A binder for this site on beta-phosphoglucomutase from Rikenellaceae faces a mixed chemical problem. Nonpolar side chains lie among charged groups and stretches of loop backbone, so covering the greasy patches also means finding partners for polar atoms that lose their water. All structures and binding outcomes here are computational predictions, and none comes from an assay.

The target sequence is: MLQAALFDMDGVIVDNRDAHLRAFAEFARRHGIPGFDTSALLPYFGSTNAVIMGHLFGRDDIPAGEVERLSQEKEAIYRELYDPVMEPAPGLMELLAALRAAGVKIAVGSSAPRVNVDFVLDRCRISRYFDAVASGSEITRSKPDPEVYLLAAKKLDVRPDHCVVFEDAFVGMQAARSAGAKVVALASTFPRETIRQRGDYDLLADGFRDVSIGDLRNLWE

The starting minibinder, 67 residues long, is: DLFSSLFKSPEILKGFAKAFSKFSKKGLSNKELYEKMKEFLEENDGFDDSDEEEFADEMEFFFRALR

Predicted complex (target, then binder):
Amino acid sequence: MLQAALFDMDGVIVDNRDAHLRAFAEFARRHGIPGFDTSALLPYFGSTNAVIMGHLFGRDDIPAGEVERLSQEKEAIYRELYDPVMEPAPGLMELLAALRAAGVKIAVGSSAPRVNVDFVLDRCRISRYFDAVASGSEITRSKPDPEVYLLAAKKLDVRPDHCVVFEDAFVGMQAARSAGAKVVALASTFPRETIRQRGDYDLLADGFRDVSIGDLRNLWE
Amino acid sequence: DLFSSLFKSPEILKGFAKAFSKFSKKGLSNKELYEKMKEFLEENDGFDDSDEEEFADEMEFFFRALR
């Protein structure tokens, strides 16, 4: 039976892709590289921060402590730029209110640093709906490993197989399935047909307005 | 890691990354961006149905890289 709803953040609660791109451009500008084409960094973003900063500054000798400071600076710029334009996904607040009224516990399960999760929940004015947060600051293995969703369920004192996870990414769906949770795939990032062919989910929805509490409870019937 | 068989040359990969950034700045939804990037490959790299799974993997990589 449904006892908790666990939400991914990026691509689910908010869509912050453009803010991250703008943050890299502004970061480059503040470091004296105005007009730097941040698209040249995109193929390297799966690499370490050292590699990314190396490409940005044209150096391979940036000390690890300085790499960390530069990365934190870029993340702070991201938060500064996103703050005035951030909006929660359509229908999210209505669903959160319905879940709370139904006595369903609510948590975040995100790869993002805790400070970024807190920032999003605060600025979207939805912190009051969330009973717990499991963030990238607290885990050692990233999605598709189930650790973040297992941690979220543990913080809520709920069995993972009594949880439903809202996800937009295939590795996140895999993480939720591996945790033993039910999965709602949101067609916010990939086309529905792509999700149908590749995703691992129990319900596919275009957005939060297409999901009722009844739909979620039916996943256990 | 940085280069998959989907990208037939470094020039295609660079063009792909540039197109991704350009369309992201236009305020397209993630789904619209996905379709535009597929169109880019169809027009520039001989993309066909057998490439769909690898393309979805590459797009997930790019979306996750900006999170």

Each mutant is built on the template, the best design so far, and compared with it.

The first mutant combines E60→K and L66→Q, and its affinity is estimated to be far lower than the template's. In the template, binder E60 on helix 3 hydrogen-bonds to the backbone of target F170 and V171, while L66 in the tail rests against target R17, H20, L21 and F45. Lysine cannot accept those bonds, and glutamine makes a greasy contact polar. Either could hurt, but the mutant cannot be placed reliably on the target.

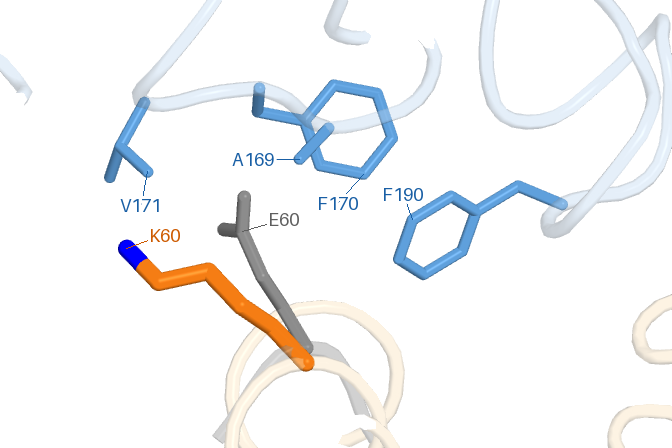
E60→K is laid onto the template's pose near target F170, V171 and F190, with the old side chain gray, the new one orange and target residues blue. Throughout, dashed lines are the polar contacts of just the one model drawn; the discussion ignores those that don't recur across predictions.

Carrying L2→V and E60→F, the binder is predicted to bind far worse. No dependable complex emerges. Valine shortens the loop residue that touches target Y44, and phenylalanine puts a bulky ring where a carboxylate meets target backbone, plausibly a poor fit.

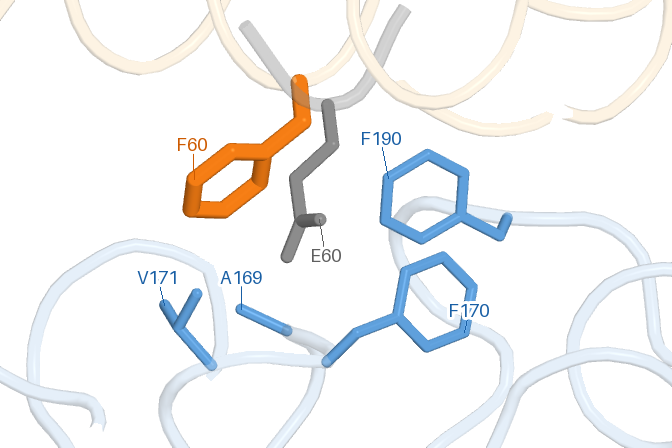
E60→F is shown with target A169, F170, V171 and F190.

After E35→K and E53→I, the binder likely binds as before. On helix 3, I53 gives up a salt bridge to target R198 but lies against it and Q197, while K35 on helix 2 makes fuller contact with target P191. Gains and losses may cancel, and the template stays.

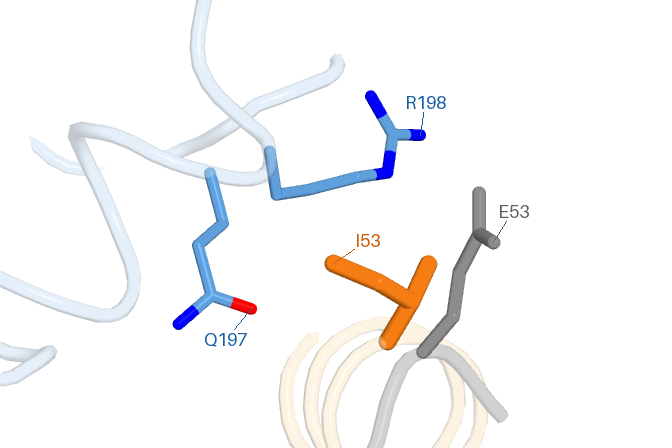
E53→I is shown with target Q197 and R198.

What S24→N and Y34→V produce is much weaker predicted binding. In the template, S24 on helix 1 hydrogen-bonds to target R17, and Y34 on helix 2 covers target F190 and P191. Valine probably cannot span that patch, though with no trustworthy bound structure, asparagine could also be responsible.

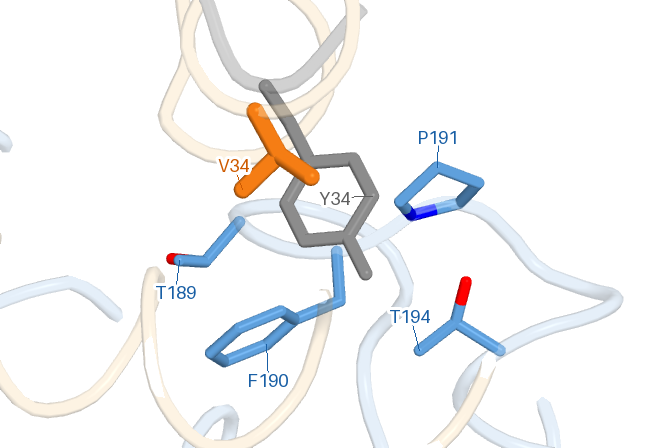
Y34→V is laid onto the template's pose near target F190 and P191.

Binding after Y34→A and A65→L is modelled as far worse than the template's. The binder's position is again uncertain. A second loss of the tyrosine strengthens the suspicion that its ring matters, although leucine might also crowd target F45, which A65 touches from helix 3.

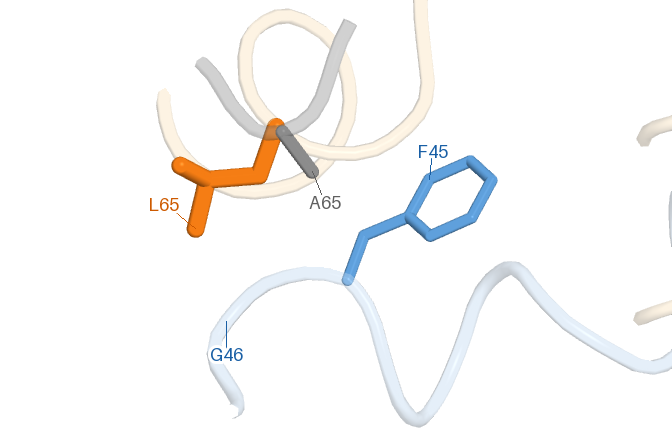
A65→L is laid onto the template's pose near target F45 and G46.

K31→T with A65→Q is expected to leave the binder holding the target more tightly. On helix 2, T31 keeps the backbone hydrogen bond to target T189 and nestles against T189 and F190, giving up lysine's contacts with target A187 and P191. Binder N30 switches a hydrogen bond from target T189 to D15, and Q65 still touches target F45. Compact threonine may suit this loop, but neither replacement is tested alone. This mutant becomes the template.

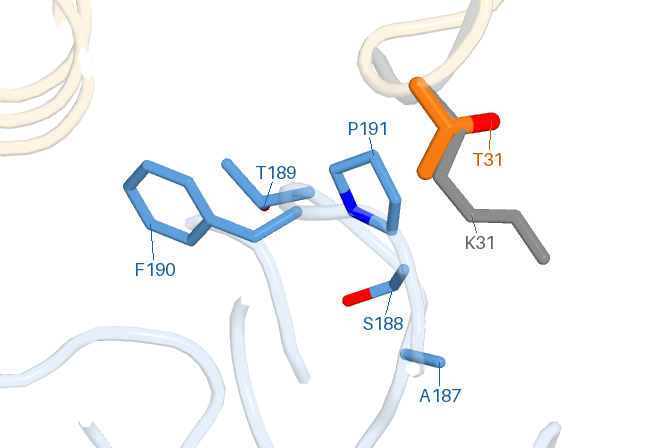
K31→T is shown with the target loop from A187 to P191.

The affinity of the mutant with L33→Y and E60→R is estimated to be far lower. It has no convincing bound arrangement. Tyrosine enlarges a helix 2 residue lying against target R17, while arginine, like lysine earlier, brings length and positive charge to a spot that seems to suit neither.

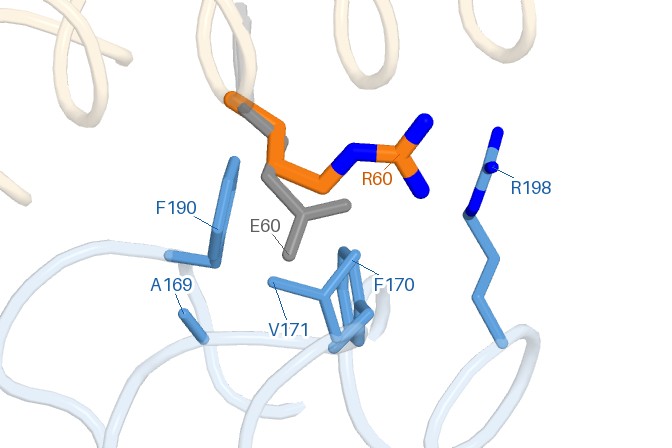
E60→R is shown with target F170, V171, F190 and R198.

Carrying L28→D and N30→G, the binder is computed to bind far worse. Loop residue 28 keeps its backbone bond to target R17. On helix 2, however, G30 loses asparagine's bonds to target D15 and R17 and its contact with T189. New backbone bonds form around target S188 but apparently do not compensate, and glycine may also loosen the helix.

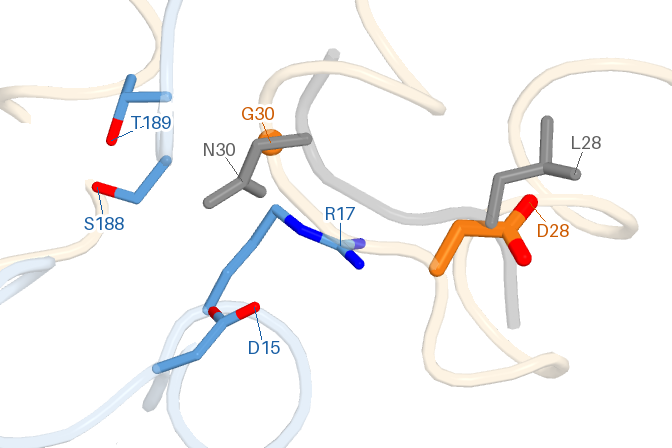
N30→G and L28→D are shown with target D15, R17, S188 and T189.

After F3→Y and T31→K, predicted binding is much as before. The ring in the binder's opening loop moves from target L42 to P43, and the restored lysine regains target A187 and P191. The effects may be small or may offset each other, and neither replacement is kept.

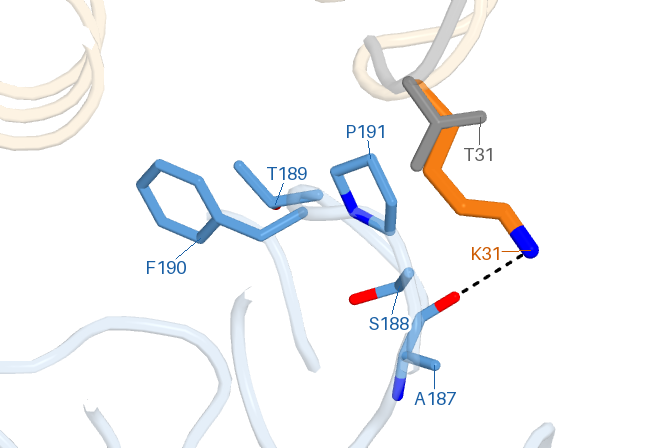
T31→K is shown with target A187, T189, F190 and P191.

What L13→F and N30→S produce is weaker modelled binding. S30 still reaches target R17 and T189 but not D15. On helix 1, F13 adds target L42 to its contact with P43, while binder A17 loses L42. Either the shorter serine or the bulkier ring could explain the decline.

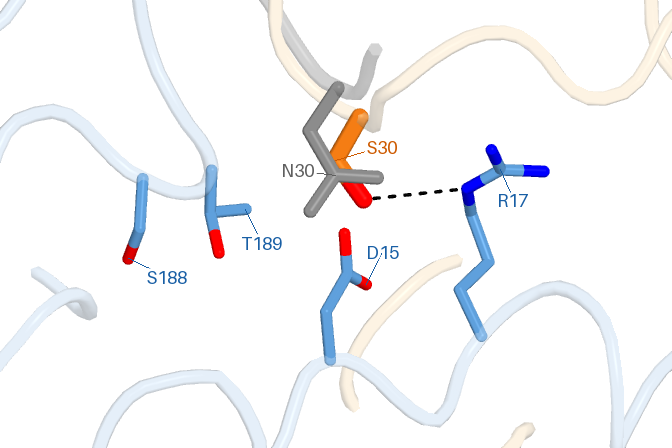
N30→S is shown with target D15, R17 and T189.

Binding after N30→W and T31→H is predicted to be far worse than the template's. No reliable complex is found. The template's small polar residues fit against target D15, R17, T189 and F190, where two rings would plausibly crowd the surface and disrupt hydrogen bonds.

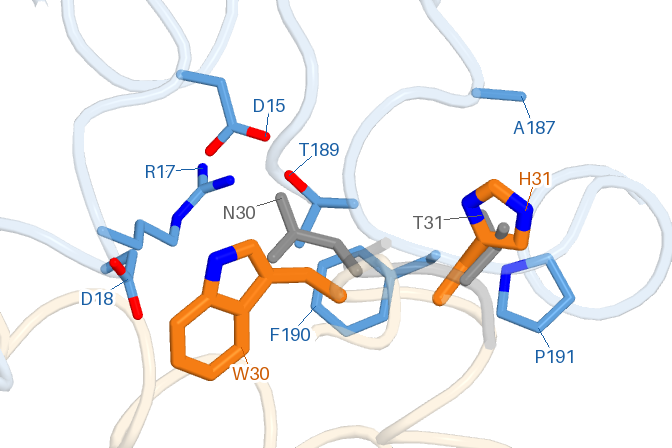
T31→H and N30→W are shown with target D15, R17, T189 and F190.

D57→E with Q65→N is expected to leave the binder holding about as tightly. On helix 3, E57 loses the salt bridge and only grazes target R198, while N65 shifts from target F45 to G46. That bridge seems dispensable here, perhaps offset by new contacts such as binder E60 with target A169. The template is unchanged.

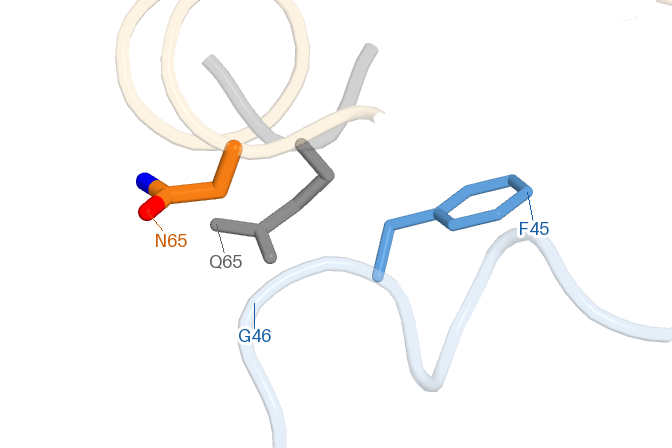
Q65→N is shown with target F45 and G46.

With E60→F and R64→Y, affinity is estimated to be far lower. The mutant cannot be positioned with confidence. Binder R64 only brushes target V171 in the template, so suspicion falls mainly on the ring at position 60, though the tyrosine may contribute.

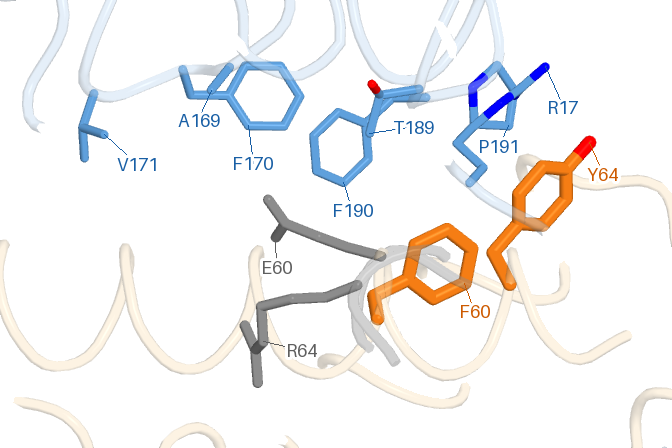
E60→F and R64→Y are shown with target F170, V171 and F190.

Carrying F3→V and E60→N, the binder is predicted to bind like the template, which stays. V3 lets go of target L42. N60 loses the bonds to target F170 and V171 but still touches F190, while binder Q65 and R67 gain contacts with target I52 and H20, respectively. Glutamate's bonds thus appear dispensable, suggesting that bulk or positive charge is the larger problem at position 60.

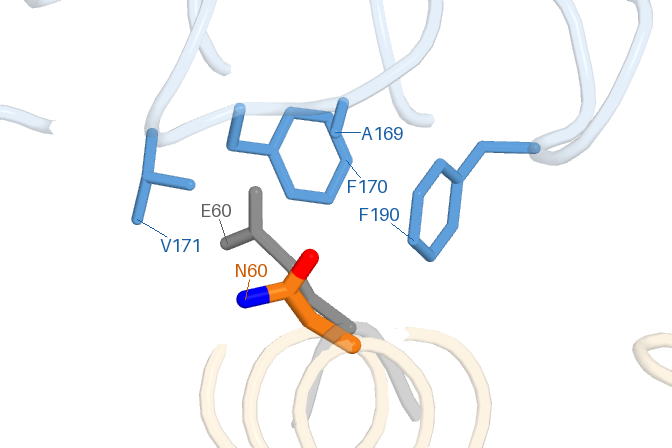
E60→N is shown with target F170, V171 and F190.

After F3→Y and L6→Q, the binder is expected to bind tighter. Y3 leaves target L42 and only skims P43, position 6 has no lasting target contact before or after, and binder N30 loses its bond to target D15. These contacts do not explain the gain, though a more polar opening loop may sit better in water. Both replacements enter the template.

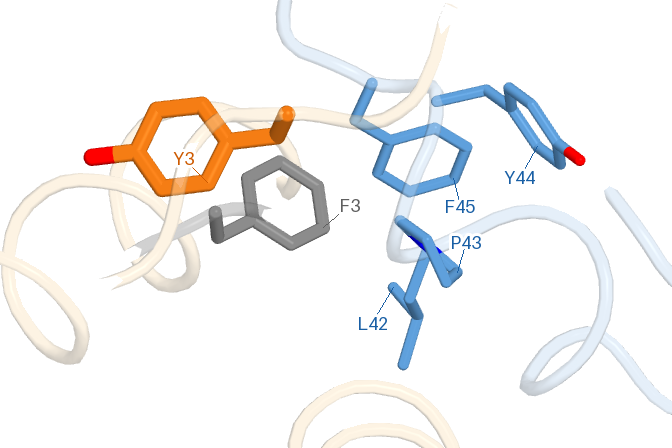
F3→Y is shown with target L42, P43, Y44 and F45.

What E53→N and D57→E produce is essentially unaltered predicted binding. N53 keeps its backbone bond to target R198 and adds another hydrogen bond to it, while E57 preserves the salt bridge. This arginine seems to accept varied partners, and neither replacement is kept.

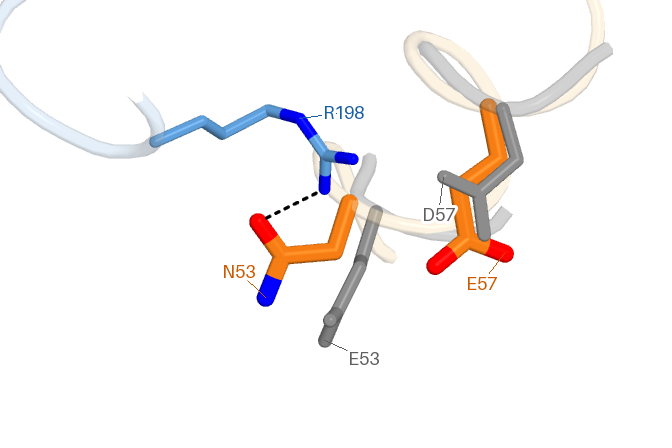
E53→N and D57→E are shown with target R198.

S21→V with Q65→A is predicted to leave the binder holding the target more tightly. On helix 1, serine touches only target S39, whereas valine reaches target L21, T38, S39 and L42. A65 retains target F45, and nearby packing shifts, with target L42 losing binder A17 and F20 but gaining L66. Valine's branched nonpolar side chain plausibly fills space between the target leucines, although alanine may share the credit. Both are kept.

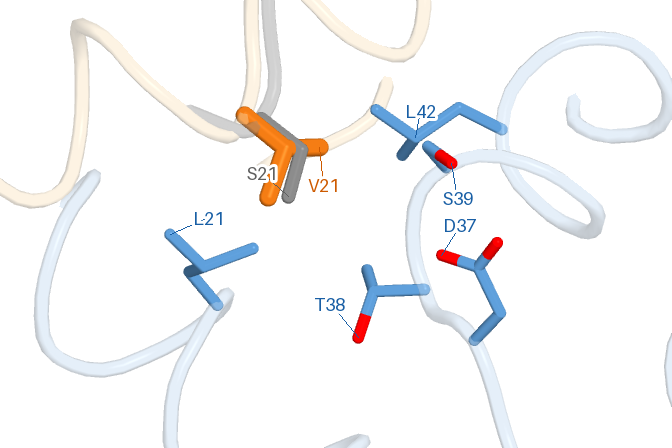
S21→V is shown with target L21, T38, S39 and L42.

This last template is the best design overall, with a confidently modelled interface and far better predicted binding than the start. It carries F3→Y, L6→Q, S21→V and K31→T, with position 65 back at alanine.

Its sequence is: DLYSSQFKSPEILKGFAKAFVKFSKKGLSNTELYEKMKEFLEENDGFDDSDEEEFADEMEFFFRALR

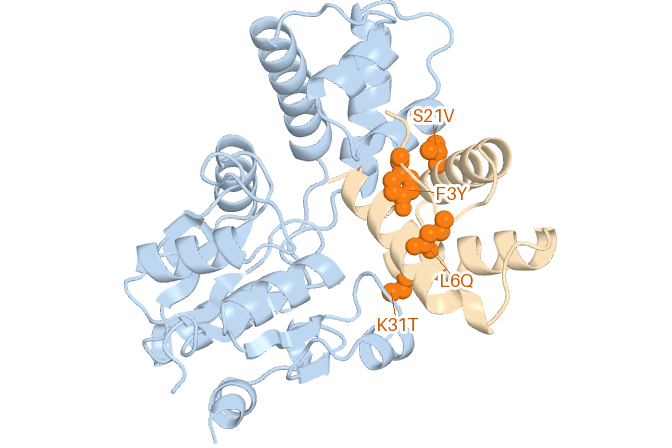
The final complex shows the target in pale blue and the binder in pale orange, with side chains that differ from the start as orange spheres.

The predictions favor a binder that covers the target's L21 and L42 to F45 surface with nonpolar side chains, here V21, F61, F62, A65 and L66, and that sets aromatic Y34 and F63 against target F190. They favor asparagine at binder position 30, bonding to target R17 and T189, with threonine or lysine at 31, and a more polar opening loop with Y3 and Q6. Binder position 60 suits glutamate facing the backbone of target F170 and V171, and tolerates asparagine. Binder R67 pairs with target D168 but is never varied, while positions 53 and 57 allow some latitude near target R198.

Since replacements always come in pairs, the cautions are inferences. The predictions argue against aromatic or positive side chains at binder position 60, against trimming the ring from position 34, and against glycine, serine or tryptophan at position 30.